The target was a toluene-4-monooxygenase system B family protein from Streptomyces.

Target sequence: MSAIFIRAVFDGDLMVRLIPIDDTDSVASVAEAIAHQAVGTMVFPQDRPIGVWHDENLLDPKDTVGAVGIAPMDVLRVAYV

Starting binder sequence: MWRRYFRRLRRIKRRYFRRELRKNFRLFLRTPPVLPPDVGGSPADVAAWKREVVRTLARDSRRRFRRWLRRQRRYIKRRFAR

Here is the predicted structure of the unmutated complex.
Amino acid sequence: MSAIFIRAVFDGDLMVRLIPIDDTDSVASVAEAIAHQAVGTMVFPQDRPIGVWHDENLLDPKDTVGAVGIAPMDVLRVAYV
Amino acid sequence: MWRRYFRRLRRIKRRYFRRELRKNFRLFLRTPPVLPPDVGGSPADVAAWKREVVRTLARDSRRRFRRWLRRQRRYIKRRFAR
Repeated sequence: MSAIFIRAVFDGDLMVRLIPIDDTDSVASVAEAIAHQAVGTMVFPQDRPIGVWHDENLLDPKDTVGAVGIAPMDVLRVAYV
Repeated sequence: MWRRYFRRLRRIKRRYFRRELRKNFRLFLRTPPVLPPDVGGSPADVAAWKREVVRTLARDSRRRFRRWLRRQRRYIKRRFAR
């Protein structure tokens, strides 16, 4: 099974992370996958929702990767909102 | 005195940075990817693309790490000021 790799940039993190995702994943699950790698070590955990931006557009957490049109090697910016 | 504290922080975070970067690239290199449309499907084309991805992300991540360290240095200097 092949994975769509994206370039995740969590605000405050010290590196760009390559995250494998799938067309059927929700934006919310993508945000959780990215946070799992970045939060607690470099990004201090906050009791606030996590937002995901694609091409400067804040994504709806209920949309799927496929519906948004996230392509291989796209940049996703992530931050607490 | 702030210099010793900063050097320790830098050493710890540099070790963490290298470990995380290596782990992230290992995952990428061992996982079959959905290819961007402009990448040829031959094994040689895929390998070249993977090497380029690794090279460019490592460069970008090192730049981000250097920026982060400069911010930490400035912050630590202020904390030790009288």

All structures and binding effects described here were computed by prediction, not measured in the laboratory.

## Variant 1: E20D and V53F

Introducing E20D and V53F lowered predicted binding relative to the starting binder, which remained the reference. In helix 1, the shorter D20 preserved the salt bridge to target R17 and the contact with M15. In helix 2, F53 reached beyond target M73 to R7 and L18, but binder Y16 and P32 lost hydrogen bonds to target T41 and A3. The larger ring may have disturbed the fit.

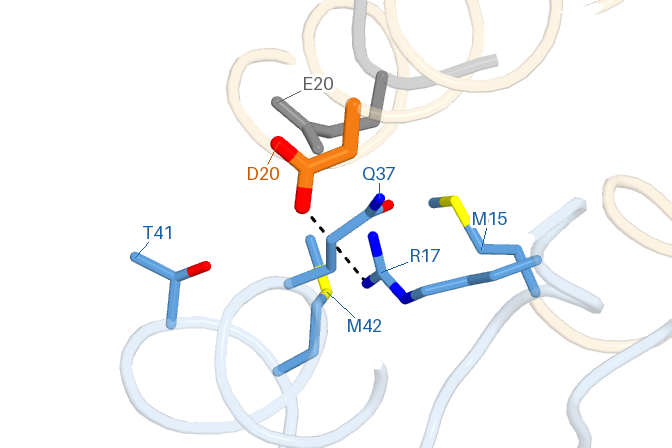
E20D near target M15, R17, Q37, T41 and M42, with the old side chain gray, the new one orange and target residues blue. In every panel, a dashed line is a polar contact in that particular model; the description keeps to bonds found in a majority of the models.

## Variant 2: V53Y and S61W

The consequence of V53Y and S61W was a large predicted loss in complex formation, with no reliable binding mode. In helix 2, V53 had rested against target M73, and S61 had hydrogen-bonded to the backbone of target V16. These close approaches may have left too little room for aromatic rings.

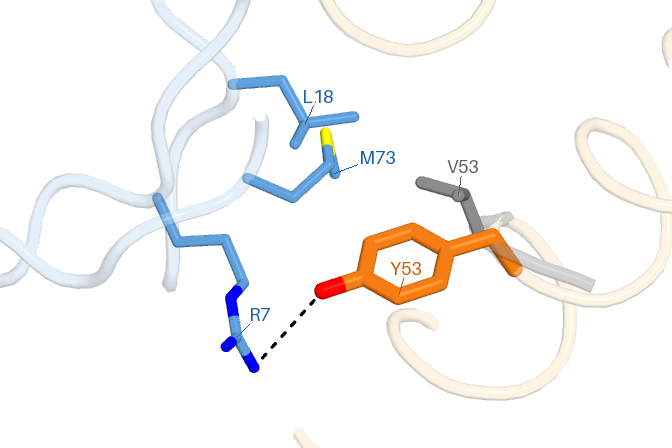
V53Y near target R7, L18 and M73.

## Variant 3: E20W and V34Y

For the binder carrying E20W and V34Y, predicted association was strongly disfavored, and its placement was uncertain. Tryptophan removed the charge that paired with target R17. Tyrosine enlarged a loop residue that had fitted among target S2, A3, I4 and P72 and shared a backbone hydrogen bond with A3. Either could have been responsible.

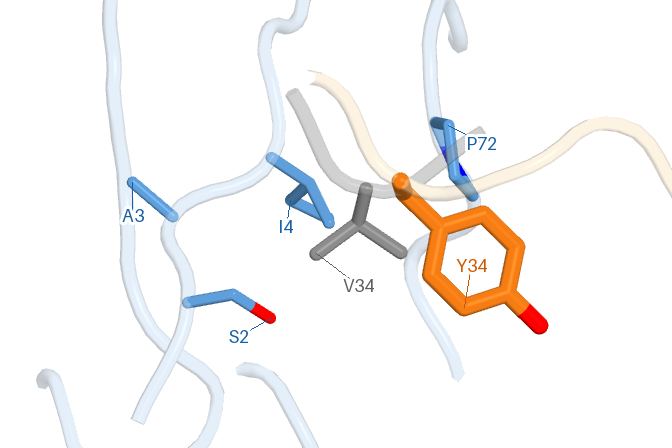
V34Y near target S2, A3, I4 and P72.

## Variant 4: E20D and L57H

When E20D was paired with L57H, predicted binding rose, and this variant became the reference. D20 again retained the salt bridge to target R17. In helix 2, L57 had lain against target R7, V16 and L18; H57 contacted V16, R17 and L18 and added a hydrogen bond to the V16 backbone. Satisfying this backbone plausibly helped, although neither substitution was tested alone. The result also suggested that V53F had been the liability in variant 1.

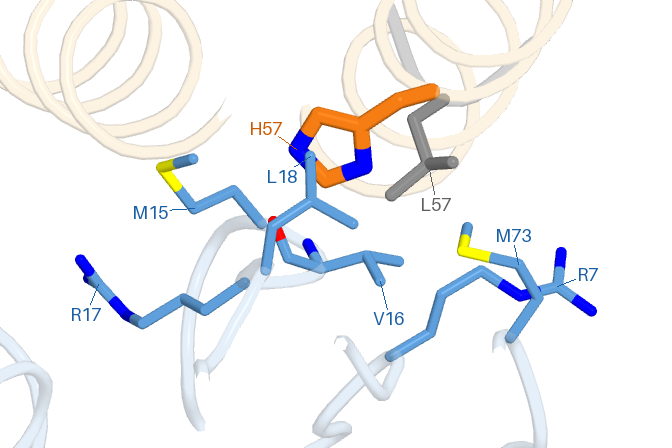
L57H near target R7, M15, V16, R17, L18 and M73.

## Variant 5: L27F and P33R

L27F with P33R produced a large loss in modelled complex formation. F27 in helix 1 kept the leucine's contact with target P20, while R33, like the proline before it, only grazed the target. However, binder P32 lost its backbone hydrogen bond to target A3, and binder N24 lost its bond to Q37. Removing the proline may have loosened the loop, or the new ring may have shifted the helix.

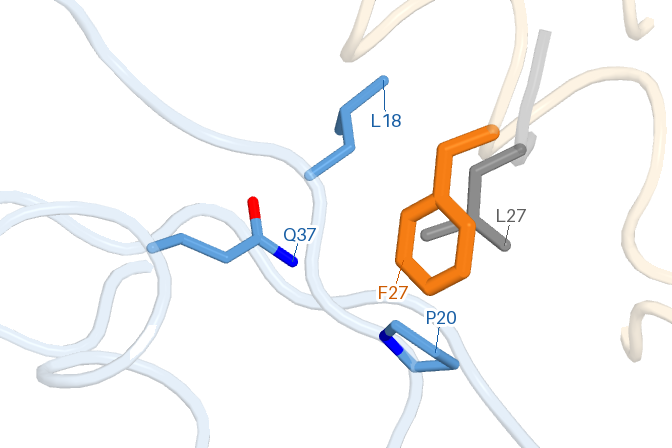
L27F near target L18, P20 and Q37.

## Variant 6: K13L and L35F

With K13L and L35F, predicted association fell far below the reference. Residue 13 in helix 1 moved from target L14 to M42, and loop residue 35 gave up a marginal contact with target P72. Binder S61 also lost its hydrogen bond to the target V16 backbone. These modest changes did not readily explain the size of the loss.

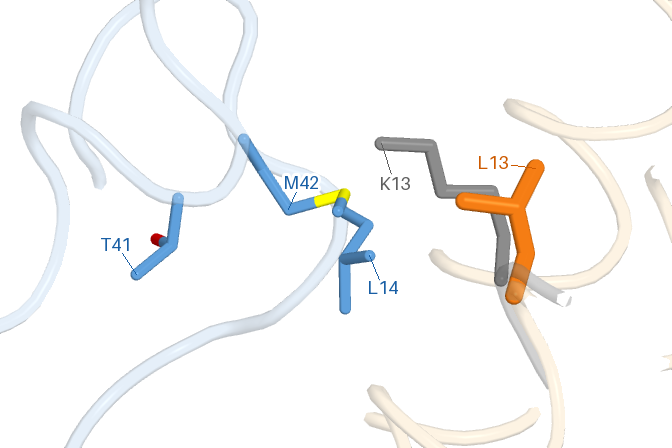
K13L near target L14, T41 and M42.

## Variant 7: P33V and W68F

Making P33V and W68F left predicted binding about the same, and the reference was retained. V33 settled against target F5, which the proline had only brushed. In helix 2, F68 kept the contact with target L14 but lacked the indole NH that had bonded to the G12 backbone. Both changes were tolerated or offset each other, so proline at 33 was not indispensable.

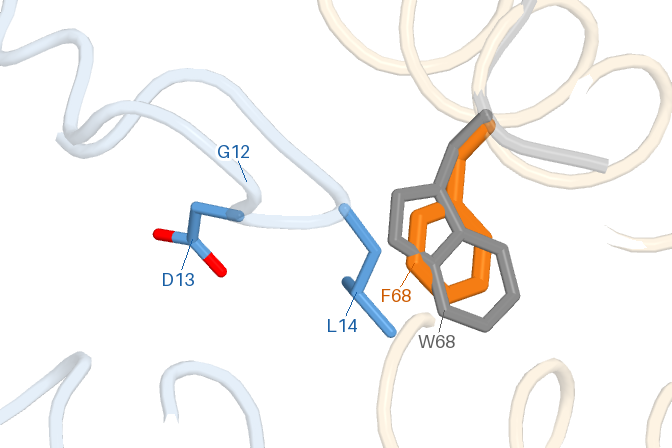
W68F near target G12, D13 and L14.

## Variant 8: L21A and P32I

The effect of L21A and P32I on computed complex formation was a large loss. L21 in helix 1 had leaned on target M15, which alanine scarcely reached. P32 had formed a backbone hydrogen bond with target A3, whereas I32 made no persistent contact. Reduced hydrophobic burial and a less constrained loop were both plausible causes.

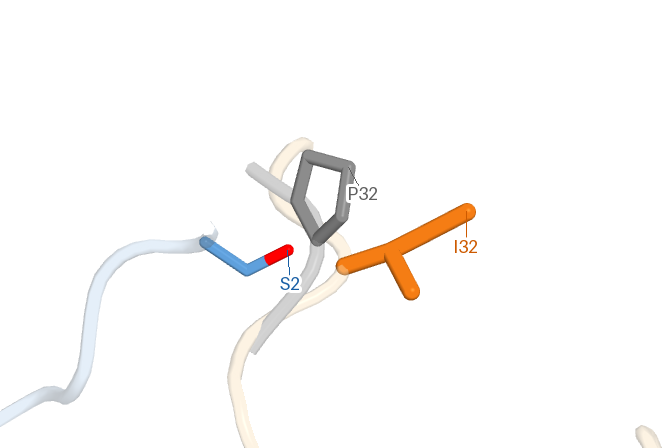
P32I near target S2.

## Variant 9: N24H and S61N

For the binder carrying N24H and S61N, predicted association was favored over the reference, which it replaced. In helix 1, H24 preserved the hydrogen bond to the target L18 backbone and gained one to R17; it lay against target Q37, which now bonded to binder K23 instead. N61 kept the serine's bond to the target V16 backbone and added contact with M15 and V16. Somewhat larger polar side chains thus appeared to fill space while keeping the target backbone satisfied, although their contributions could not be separated.

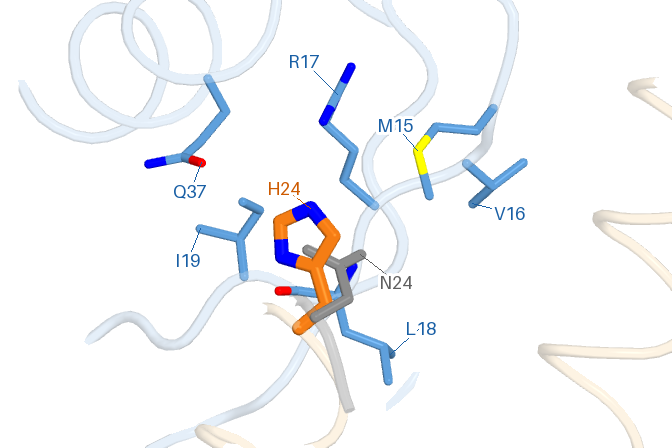
N24H near target M15, V16, R17, L18, I19 and Q37.

## Variant 10: F28L and W68I

Introducing F28L and W68I sharply reduced predicted binding. L28 in helix 1 still met target F5 and L18, and I68 still met L14, but both were smaller and nonaromatic. Binder K23 and H24 lost their hydrogen bonds to target Q37 and R17, respectively. Poorer coverage of the hydrophobic surface may have let helix 1 slip.

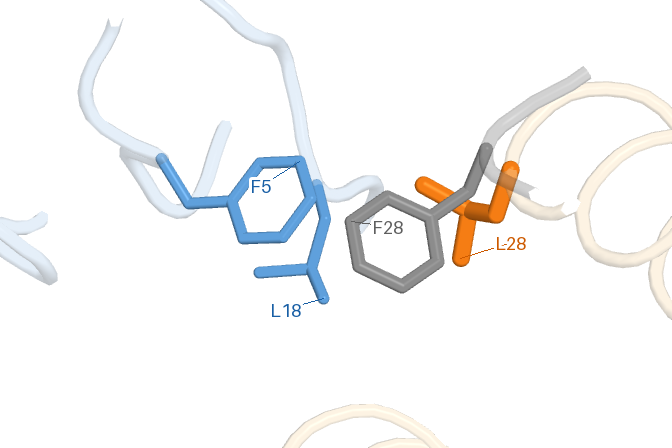
F28L near target F5 and L18, with the old binder superposed on the new pose.

## Variant 11: V34M and L35N

V34M and L35N brought a large predicted loss in complex formation, and no dependable arrangement emerged. L35 had been peripheral, but V34 had nestled among target S2, A3, I4 and P72. As with tyrosine in variant 3, a longer side chain may not have fitted there, although an effect of N35 on the loop could not be excluded.

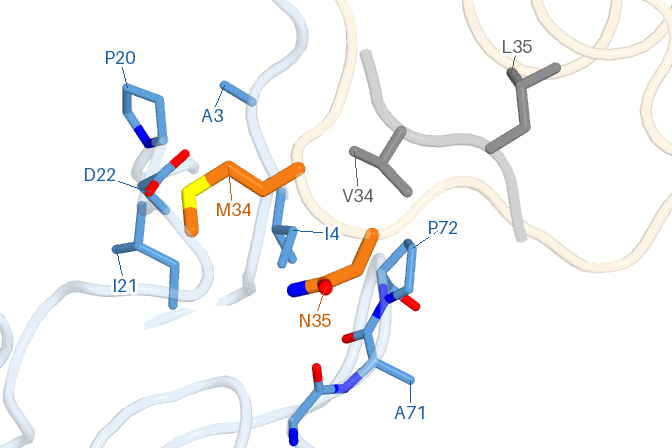
V34M and L35N near target A3, I4, P20, I21, D22, I70, A71 and P72, with the variant superposed on the earlier pose.

## Variant 12: F17P and L27N

With F17P and L27N, modelled association was strongly disfavored, and the binder could not be placed with confidence. F17 had covered target L14 and M15, and L27 had touched target P20. Proline probably disrupted helix 1 as well as removing the ring, while asparagine offered a polar group to a nonpolar partner.

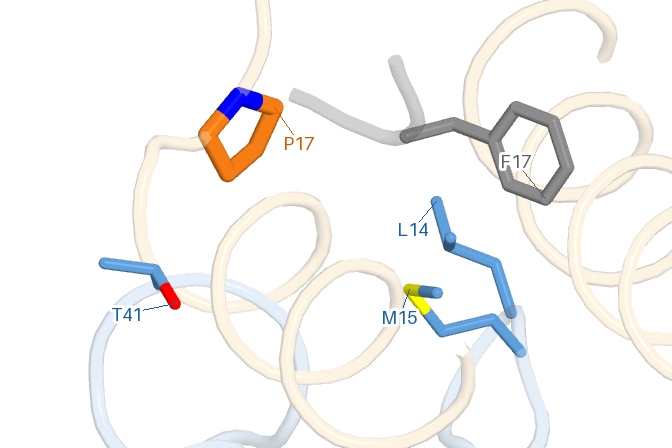
F17P near target L14, M15 and T41, with the variant superposed on the earlier pose.

## Variant 13: F28D and N61I

When F28D and N61I were introduced, predicted binding dropped steeply, leaving no credible complex. Aspartate put a charge where F28 had lain against hydrophobic target F5 and L18. Isoleucine could not reproduce the side-chain hydrogen bond from N61 to the target V16 backbone. Either mismatch might have sufficed.

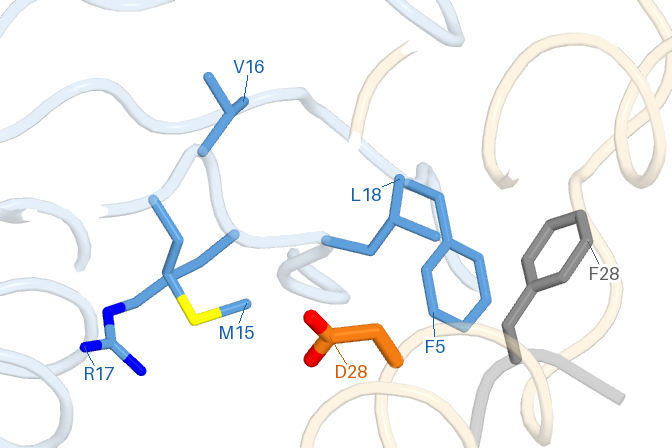
F28D near target F5, M15, V16, R17 and L18, with the variant superposed on the earlier pose.

## Variant 14: H24M and W68F

The consequence of H24M and W68F was a large loss in predicted complex formation, accompanied by a shifted pose. M24 abandoned the histidine's hydrogen bonds to target R17 and the L18 backbone, lying instead against F5 and L18. F68 spread from target L14 to D13 and M42, while binder F17 left L14 and M15, and binder R19 approached the like-charged target R17. Because W68F had been tolerated in variant 7, albeit in another background, H24M was the likelier cause.

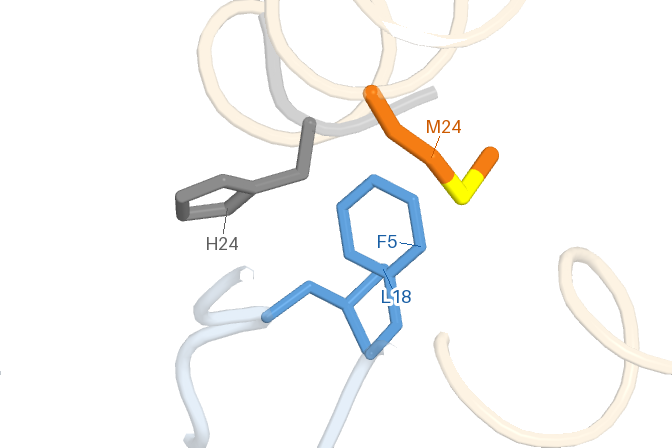
H24M near target F5 and L18, with the old binder superposed on the new pose.

## Variant 15: L27F and F65H

For the binder carrying L27F and F65H, computed association was far weaker than for the reference. F27 reached target F5 as well as P20, but the more polar H65 in helix 2 nearly lost the phenylalanine's contact with target L14. Binder H24 traded its hydrogen bonds to target R17 and L18 for one to Q37. Bonding at position 24 had also suffered in variant 5, suggesting that F27 disturbed this neighborhood, although it was never isolated.

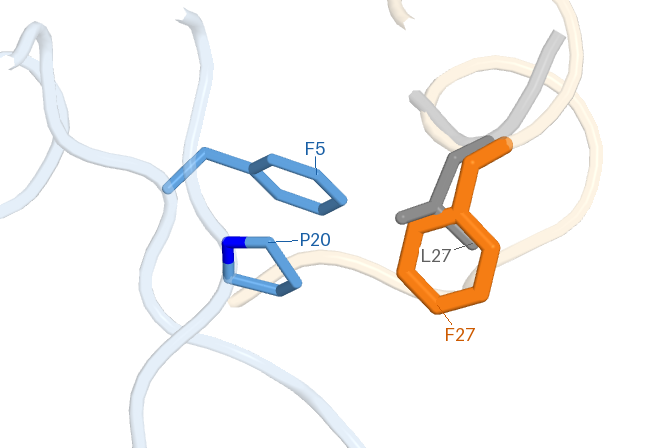
L27F near target F5 and P20.

## Variant 16: K13A and N61D

Making K13A and N61D greatly lowered predicted binding, and the binding mode was unresolved. Alanine removed the long side chain that had touched target L14. Aspartate resembles asparagine in shape but cannot donate a side-chain hydrogen bond, and its charge may have been poorly accommodated beside target M15 and the V16 backbone.

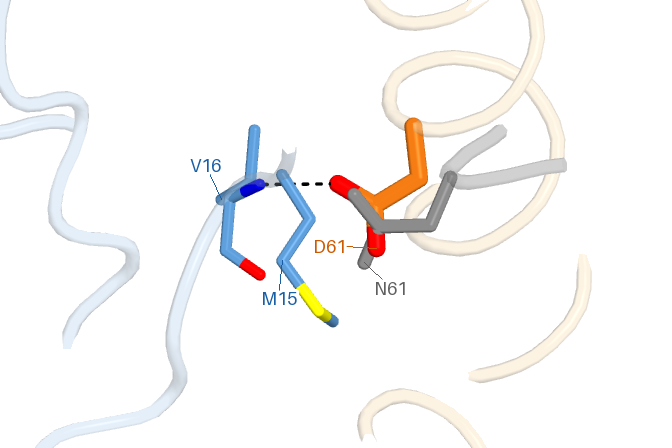
N61D near target M15 and V16.

## Variant 17: D20M and T31M

D20M with T31M caused a large loss in modelled complex formation. In the loop, M31 extended from target F5 to A3 and P20. M20 retained contact with target M15 but forfeited the salt bridge to R17, and binder H24 and K23 lost their hydrogen bonds to target R17 and Q37. The added nonpolar contact apparently did not compensate for this polar network.

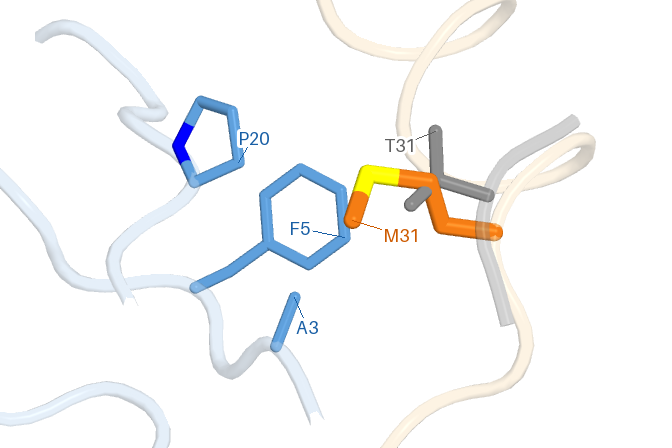
T31M near target A3, F5 and P20.

## What the predictions favored

The best design was variant 9, which carried E20D, N24H, L57H and S61N. It had a confidently modelled interface and was predicted to bind better than the starting binder.

Final binder sequence: MWRRYFRRLRRIKRRYFRRDLRKHFRLFLRTPPVLPPDVGGSPADVAAWKREVVRTHARDNRRRFRRWLRRQRRYIKRRFAR

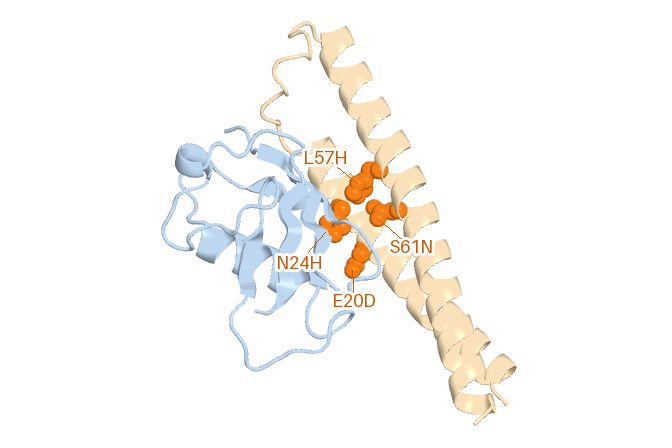
The final complex, with the target pale blue, the binder pale orange and side chains that differ from the start as orange spheres.

Because substitutions came in pairs, preferences at single positions remained inferences. The predictions favored medium-sized polar side chains that could hydrogen-bond to the target backbone: binder H24 to L18, and binder H57 and N61 to V16. An acidic residue at binder position 20 complemented target R17.

Hydrophobic contacts surrounded these bonds. Binder F17, L21, F65 and an aromatic residue at 68 covered target L14 and M15; binder L27 and F28 covered target P20, F5 and L18; and binder W49 and V53 met target M73. In the binder loop, P32 and a compact V34 secured the backbone pairing with target A3.

The predictions argued against extra bulk at binder positions 27, 34 and 53, smaller or polar replacements for the main hydrophobic residues, and proline within helix 1. They also disfavored nonpolar residues at 20, 24 or 61 and a negative charge at 28 or 61, and added contact was not rewarded when the polar network around target V16, R17 and L18 was lost.